# A helical minibinder against a putative prophage tail fiber protein

We start with a 63-residue minibinder whose first two helices lie against a putative tail fiber protein of the bacterial prophage PSPPH06. All the structures and binding outcomes you will meet here come from a prediction model, not from measurement.

Here is the target: MTMYFLPSTGGFRESTIHTIPSDAVEITSEEHRALLDAQSQGCSIQPGPDGRPVAVEPPAPSSEQLAASIRAERDRRLAAVVWLRDRHRDELELGLATTLDIVRYSALMTYIQALRDLPEQAGFPWTGPEDAACPWPGEPA

And here is the starting binder: GPFNKLSEAEQKRYIFELAKKYLKLSKEQVEQLNKILDKYRQNGQMTEEMFQKMKREVDEALK

Folding the sequences together gives this model.
Amino acid sequence: MTMYFLPSTGGFRESTIHTIPSDAVEITSEEHRALLDAQSQGCSIQPGPDGRPVAVEPPAPSSEQLAASIRAERDRRLAAVVWLRDRHRDELELGLATTLDIVRYSALMTYIQALRDLPEQAGFPWTGPEDAACPWPGEPA
Amino acid sequence: GPFNKLSEAEQKRYIFELAKKYLKLSKEQVEQLNKILDKYRQNGQMTEEMFQKMKREVDEALK
Repeated sequence: MTMYFLPSTGGFRESTIHTIPSDAVEITSEEHRALLDAQSQGCSIQPGPDGRPVAVEPPAPSSEQLAASIRAERDRRLAAVVWLRDRHRDELELGLATTLDIVRYSALMTYIQALRDLPEQAGFPWTGPEDAACPWPGEPA
Repeated sequence: GPFNKLSEAEQKRYIFELAKKYLKLSKEQVEQLNKILDKYRQNGQMTEEMFQKMKREVDEALK
């Protein structure tokens, strides 16, 4: 079994399974495994100057991509708690005793507002939702 | 009356500031605060006397 890298497509082929193009570059099984490991870690496999495969780290995310990631996480966190606000408002409209007292409800509303305001904070989008500088509000109990 | 409106505004301001603190408290502080809140929980508007008692306990707990 002999493995080949195809510079024109960036793919790999096995001699026992496929026809090998004349521009294919032979690689060892060890090289193939290392390239697959790099690929699993987020690298792309590209032909180097000599046509041999190299693992290239992905480009850093753009500010737009980082902003979108934060907004997606913010929306997930909002979705997790909006039902508590809805329940409280329903209980008030029906004249029922509320499940949350005024302080806990106010903390919930403060949390929801802080989530909505997150993209307006200085430094947004930092380096994304996992950046320590990203000021995720503390979750209400 | 004007006394009632001023007291209500002061209570709301304290509750709003407490709600902001609540989100930053440790787990132990939240448990302690929740016990105080449950102790003073009542239907309807809290009297100024009850509010001040609750506030004193909250302020002491969060020292």

Along binder helix 1, Ile15, Leu18, Ala19, Tyr22 and Leu23 cover a target helix running from Ile102 to Tyr111, with Tyr22 and Leu23 also reaching the target's C-terminal tail. From helix 2, Asn34, Leu37 and Asp38 gather around the target's Arg104, while binder Arg41, in the following loop, hydrogen-bonds to the backbone of target Thr98 and Thr99. From here on, residues numbered up to 63 are the binder's, and higher numbers are the target's.

We compare each variant with the current lead, which for now is this design.

## p.Phe16Ala + p.Val30Arg + p.Glu49Ala

This variant comes out far behind in the prediction. Phe16 in helix 1 and Glu49 in helix 3 have no steady target contact in the lead, and Val30 in helix 2 only grazes Ala141. With all three changed, the model cannot place the binder reliably. Such sparse contacts do not explain the loss, and we cannot single out one change.

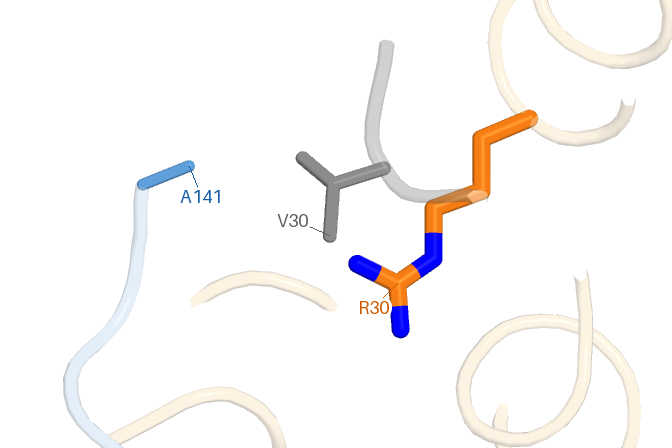
The p.Val30Arg change near Ala141, with the variant laid onto the lead's pose; in the close-ups, old side chains are gray, new ones orange and target residues blue. In every panel, a dashed line is a polar contact in that particular model; only those that persist from model to model count as bonds in the text.

## p.Asn34Gly

Predicted affinity decreases. Asn34, in helix 2, rests against Arg104 and hydrogen-bonds to it. Glycine hardly reaches that residue, and Leu37 loses its hold on Arg104 too. Removing the side chain probably costs packing, and glycine's flexibility may also weaken the helix here.

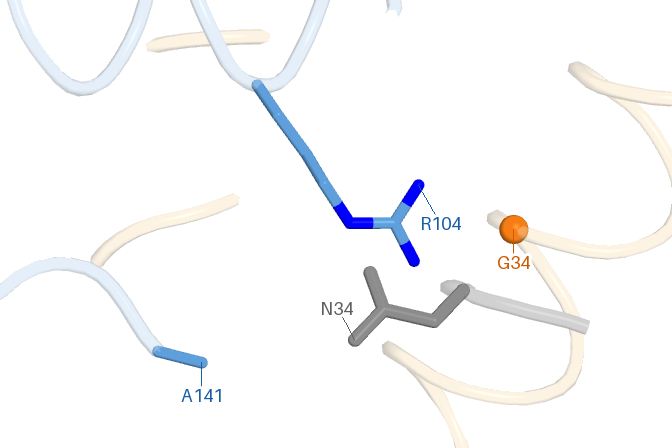
The p.Asn34Gly change, with target Arg104 and Ala141.

## p.Val30Arg + p.Leu37Met + p.Ala61Leu

This combination is a better predicted binder and becomes the current lead. Where Val30 merely brushes the tail, Arg30 hydrogen-bonds to the backbone of Glu139 and Pro140, a natural job for a long side chain tipped with hydrogen-bond donors. Met37 keeps leucine's packing against Asp101 and Val103, though not Arg104. Position 61, in helix 3, stays away from the target.

Nearby, Tyr22 gains contact with Val103 and Arg41 bonds to Thr98, while Asn34 gives up its hydrogen bonds to Arg104. The new link to the tail is an appealing explanation, but the three changes share the credit.

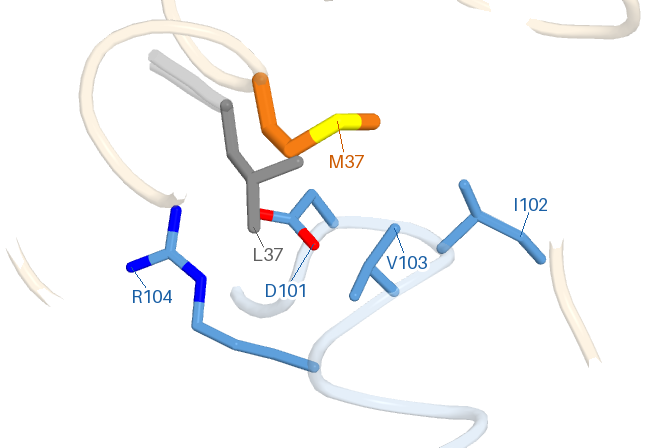
The p.Leu37Met change, with target Asp101, Ile102, Val103 and Arg104.

## p.Tyr22Glu

Here predicted affinity decreases sharply. The ring of Tyr22, in helix 1, lies across Val103, Arg104 and Ala107; with glutamate, no convincing complex emerges. You might expect an acid to suit Arg104, but the broad packing surface of the ring seems to matter more.

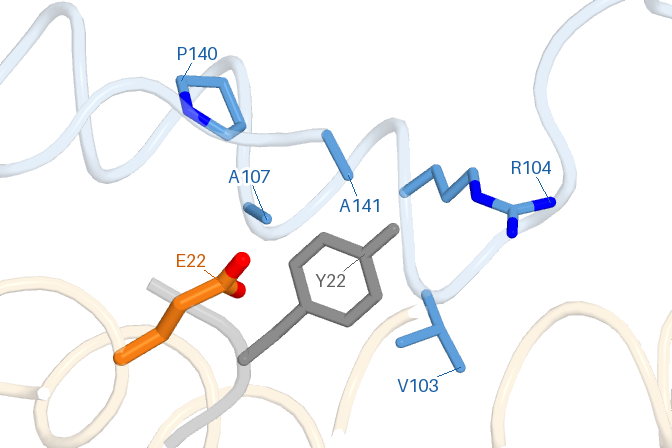
The p.Tyr22Glu change, with target Val103, Arg104, Ala107, Pro140 and Ala141.

## p.Ala19Lys

The variant is a much poorer predicted binder. Ala19 sits where helix 1 presses against Ser106 and Ala107, and lysine leaves the model without a dependable binding position. Most likely there is too little room between the helices for a long, charged side chain.

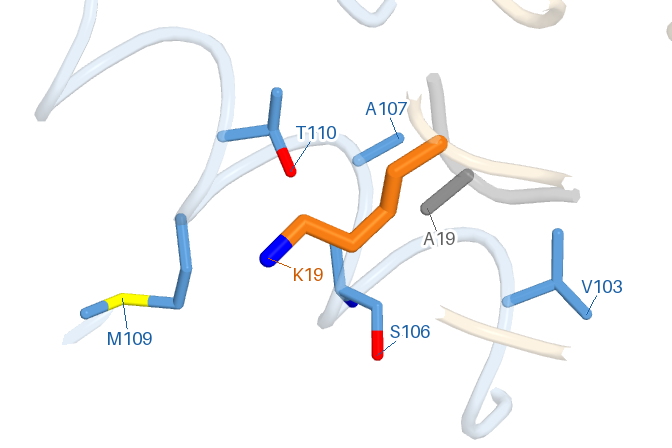
The p.Ala19Lys variant laid onto the lead's pose, near target Ser106, Ala107 and Thr110.

## p.Arg30Val + p.Met37Leu + p.Gln45Glu

Together these fall well behind in the prediction. Two changes restore the starting residues, removing the arginine that bonds to the tail and the methionine against Asp101 and Val103. The third puts an acid at a loop position with no steady target contact. The placement becomes uncertain, and since the starting design docks with Val30 and Leu37, the reversions may not be the whole story.

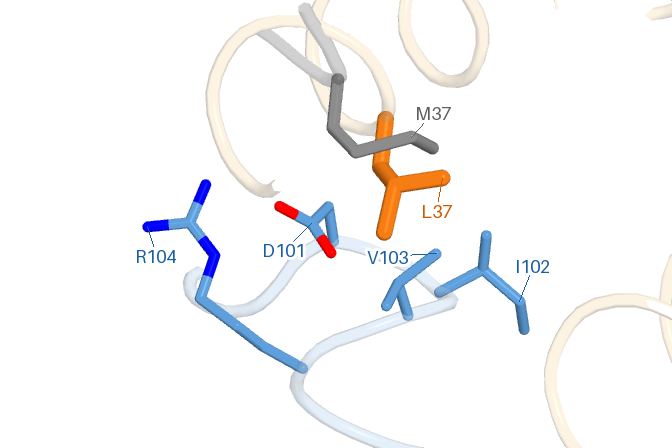
The p.Met37Leu change near target Asp101 to Arg104, with the variant laid onto the lead's pose.

## p.Ile15Lys + p.Leu18Lys + p.Asp38Glu

Predicted affinity drops steeply. In the lead, Ile15 and Leu18 of helix 1 cover Val103, Ile15 also covers Ile102, and Asp38 of helix 2 forms a salt bridge with Arg104. The variant has no well-defined binding mode. Charged lysines on a greasy patch are the likelier problem, though we cannot separate them from the longer acid.

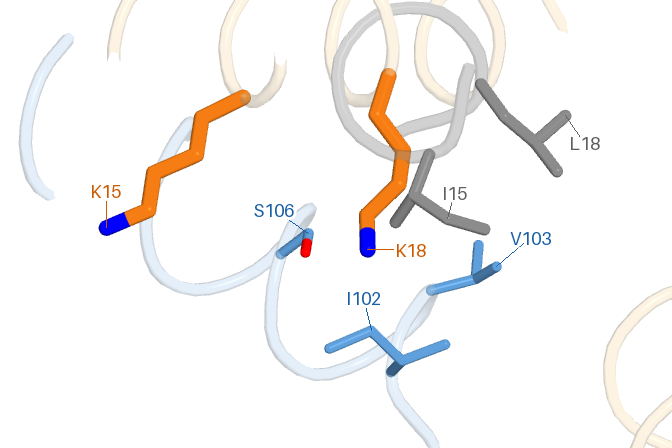
The p.Ile15Lys and p.Leu18Lys changes near target Ile102, Val103 and Ser106, laid onto the lead's pose.

## p.Phe16Ala + p.Gln45Lys

This pair comes out ahead in the prediction, and we carry both changes forward. Phe16 only skims Ser106, and neither Ala16 nor the loop's Lys45 touches the target steadily. Elsewhere, Leu23 picks up Gly138 and Ile15 loses Val103. The contacts offer no clear reason for the gain.

Notice that the new lead contains both Ala16 and Arg30, as our first variant does. That casts suspicion on p.Glu49Ala, although the backgrounds differ in other ways.

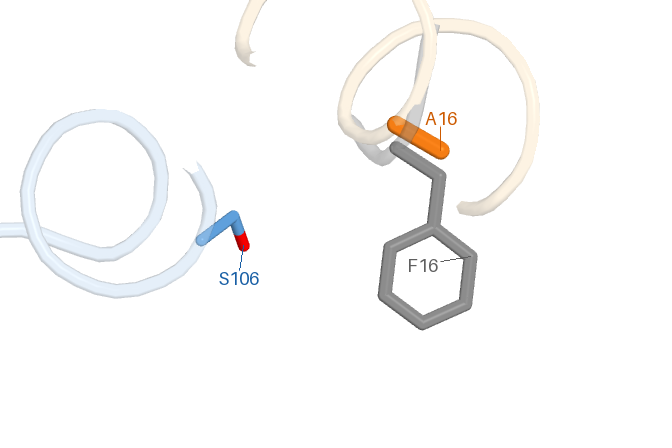
The p.Phe16Ala change, with target Ser106.

## p.Tyr22Phe + p.Asn34Asp + p.Arg41Lys

Predicted affinity is about unchanged, so the current lead stays. Phe22 packs against the same residues as tyrosine. Asp34 forms a salt bridge with Arg104, despite lying near the like-charged Asp101, while Asp38 loses its own bridge. Lys41 only brushes Thr98, whereas arginine bonds to Thr98 and the Leu100 backbone and leans on Asp101. Arg30 adds a bond to the Ala141 backbone. Gains and losses appear to cancel.

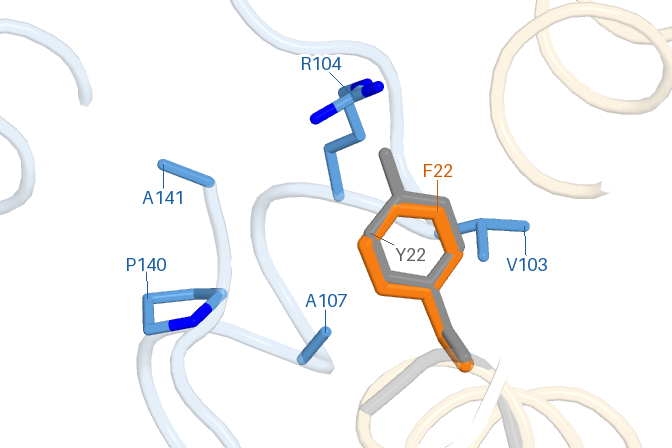
The p.Tyr22Phe change, with target Val103, Arg104, Ala107, Pro140 and Ala141.

## p.Met37Ala + p.Asp38Leu

These neighbouring changes in helix 2 give a far poorer predicted binder. Ala37 still meets Asp101 and Val103, but with much less side chain. Leu38 rests on Arg104 and cannot form the salt bridge. Arg41 also loses hydrogen bonds to Thr98 and Leu100, and Leu23 loses Gly138. Thinner packing and the missing charge pair could both contribute.

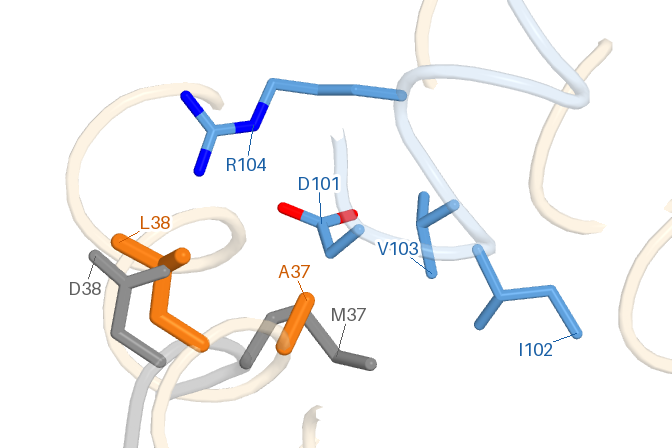
The p.Met37Ala and p.Asp38Leu changes, with target Asp101 to Arg104.

## p.Tyr22Phe + p.Arg41Lys

The pair finishes far behind in the prediction. With the Tyr22 hydroxyl gone and the loop-binding Arg41 replaced, the model cannot settle on a complex. We have just seen these same changes break even alongside p.Asn34Asp, so Asp34 evidently compensates, perhaps through its salt bridge. Lysine's narrower hydrogen-bonding ability is a plausible weakness, but neither change is tested alone.

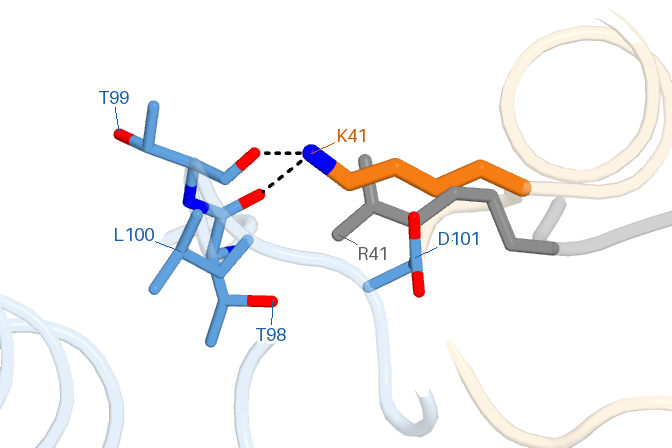
The p.Arg41Lys change, with target Thr98, Thr99, Leu100 and Asp101.

## p.Arg30Glu

Reversing this charge decreases predicted affinity. Arg30 donates a hydrogen bond to the Glu139 backbone, which a charged glutamate cannot do. Glu30 instead rests against Ala141, as Tyr22 now does too. This single change supports the idea that arginine's bond to the tail is useful, and an acid may also be unwelcome near Glu139.

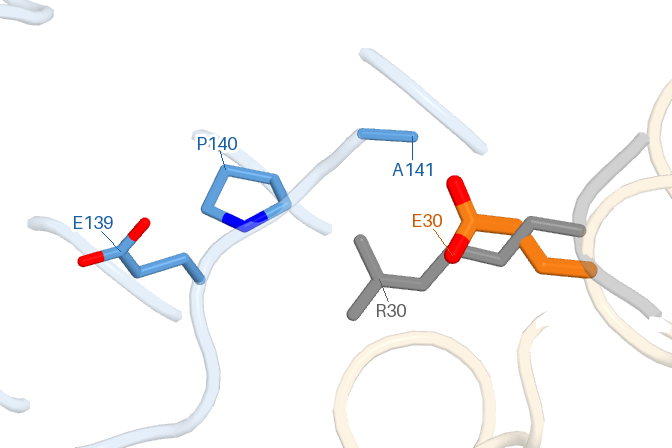
The p.Arg30Glu change, with target Glu139, Pro140 and Ala141.

## p.Leu23Phe + p.Arg30Met

We get a much poorer predicted binder. Leu23, in helix 1, nestles among Ala107, Thr110, Tyr111, Gly138 and Pro140, where the target's helix meets its tail. Phenylalanine may crowd that recess, and methionine cannot reproduce the Arg30 hydrogen bond. Either could explain why no reliable docking is found.

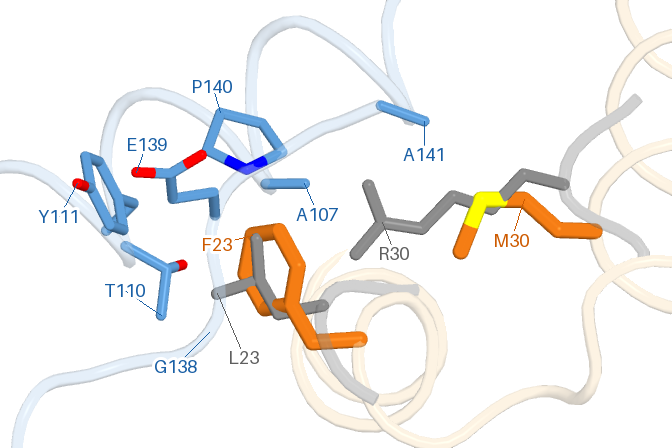
The p.Leu23Phe and p.Arg30Met changes, with target Ala107, Thr110, Tyr111 and Gly138 to Ala141.

## p.Leu33Phe

Predicted affinity decreases greatly. Leu33, in helix 2, makes only glancing contact with Val103, and phenylalanine does pack against it. But the whole binder shifts: Leu23 loses Tyr111 and Gly138, and Arg41 loses the Leu100 backbone. The ring seems to act as a wedge, gaining a local contact at the expense of the wider fit.

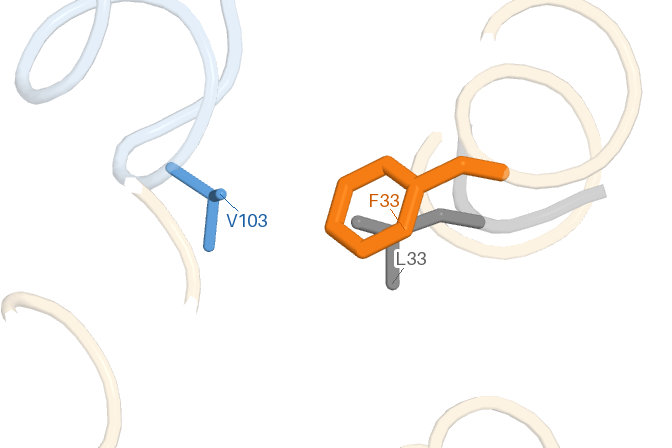
The p.Leu33Phe change, with target Val103.

## p.Tyr22Asp

This variant lands far behind in the prediction. Aspartate removes the ring that covers Val103, Arg104 and Ala107, and the binder's position becomes unclear. Both acids have now given the same result, which suggests that a nearby arginine does not make this largely nonpolar spot a good home for negative charge.

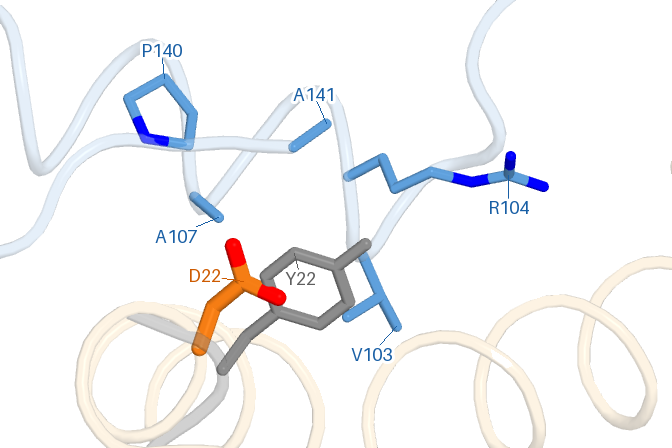
The p.Tyr22Asp variant laid onto the lead's pose, near target Val103, Arg104 and Ala107.

## p.Arg13Glu

The prediction comes out about level, and we keep the current lead. Position 13 is in helix 1, but neither arginine nor glutamate makes steady contact with the target. That probably explains why even a charge reversal matters so little.

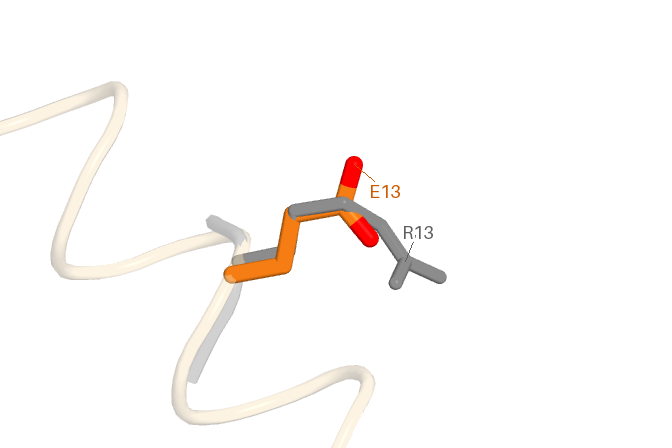
The p.Arg13Glu change, with no target residue close enough to be drawn.

## p.Asn34Arg

Predicted affinity holds roughly steady, and the change is not kept. Like asparagine, Arg34 packs against Arg104, though it now brings positive charges together. Arg30 gains a bond to the Ala141 backbone. Set beside the glycine result, this suggests that having a side chain against Arg104 matters more than its exact identity.

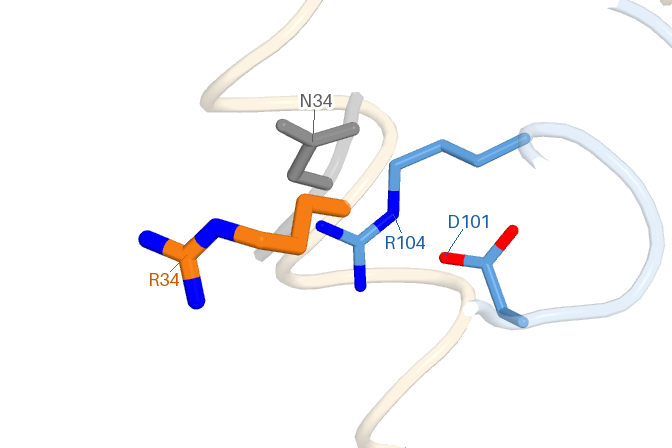
The p.Asn34Arg change, with target Asp101 and Arg104.

## p.Ala19Gly

This variant is a better predicted binder and takes over as the current lead. Alanine packs against Ser106 and Ala107; glycine only lightly touches them, along with Val103 and Thr110. Ile15 gains a backbone hydrogen bond to Ser106, while Leu23 loses Gly138 and Arg41 loses Leu100. Glycine usually costs helix stability, but here dropping the methyl group may let the helices sit closer. That fits the steep predicted loss with lysine.

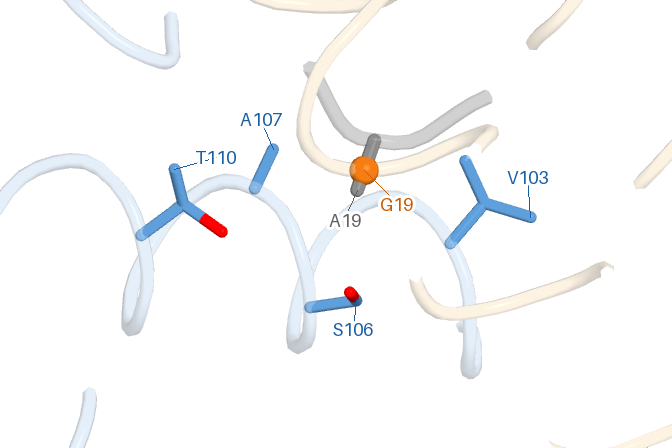
The p.Ala19Gly change, with target Val103, Ser106, Ala107 and Thr110.

## p.Arg30Trp

Predicted affinity falls a long way. Replacing the arginine that bonds to the Glu139 backbone leaves no trustworthy model of the complex. Tryptophan can donate a hydrogen bond too, but its bulky, rigid ring probably cannot reach the tail in the same way.

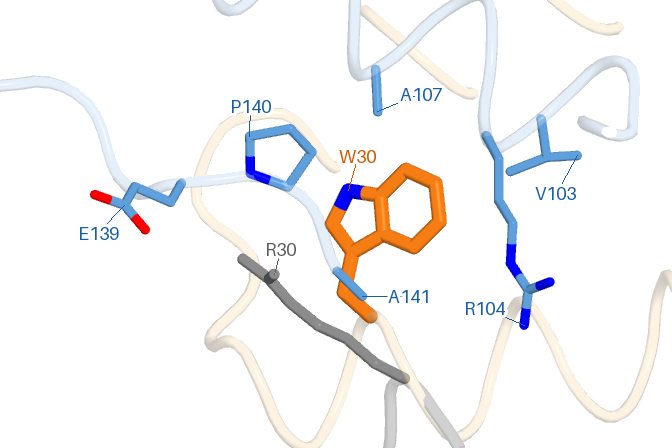
The p.Arg30Trp change, with target residues including Arg104, Glu139, Pro140 and Ala141.

## The design as a whole

The best design overall is the p.Ala19Gly variant, which carries p.Phe16Ala + p.Ala19Gly + p.Val30Arg + p.Leu37Met + p.Gln45Lys + p.Ala61Leu. It is a far better predicted binder than the start, and its interface is modelled with confidence.

Its sequence is: GPFNKLSEAEQKRYIAELGKKYLKLSKEQREQLNKIMDKYRQNGKMTEEMFQKMKREVDELLK

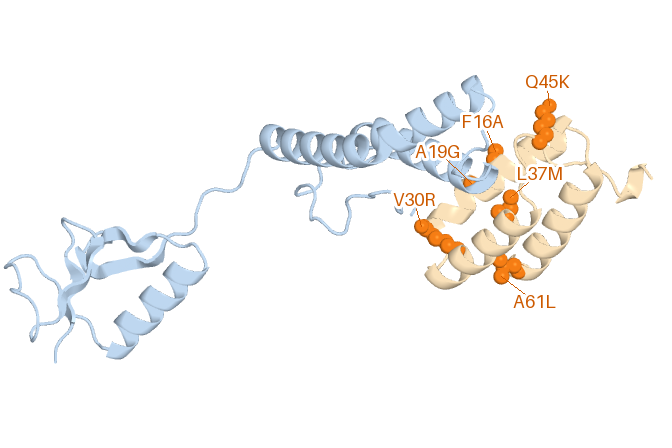
The whole final complex, with the target pale blue, the binder pale orange and the side chains that differ from the start as orange spheres.

## What this target wants from a binder

Along the target helix, the predictions favor a close, mostly nonpolar fit. Ile15 and Leu18 cover the Ile102 and Val103 patch, an aromatic ring at 22 lies over Arg104 and Ala107, and Leu23 fills the recess beside Tyr111 and Pro140. Position 19 should be tiny, with glycine the best of those tried. On helix 2, Met37 covers Asp101 to Val103.

Around that core, they favor well-placed polar groups. Arg30 bonds to the tail's backbone, and Arg41 to the backbone of Thr98 and Thr99, with Asn43 reaching Ala97 beside it. The target's Arg104 is met by a side chain at 34 and an acid nearby, at 38 in this design.

The predictions argue against acids at 22, lysine at 19, glycine at 34, phenylalanine at 33, and glutamate or tryptophan at 30. Lysines at 15 and 18, a ring at 23, lysine at 41 and the pairing of Ala37 with Leu38 also look risky, though that evidence comes only from combined changes. Above all, they favor side chains that let the binder sit close while keeping its hold on the target's loop and tail.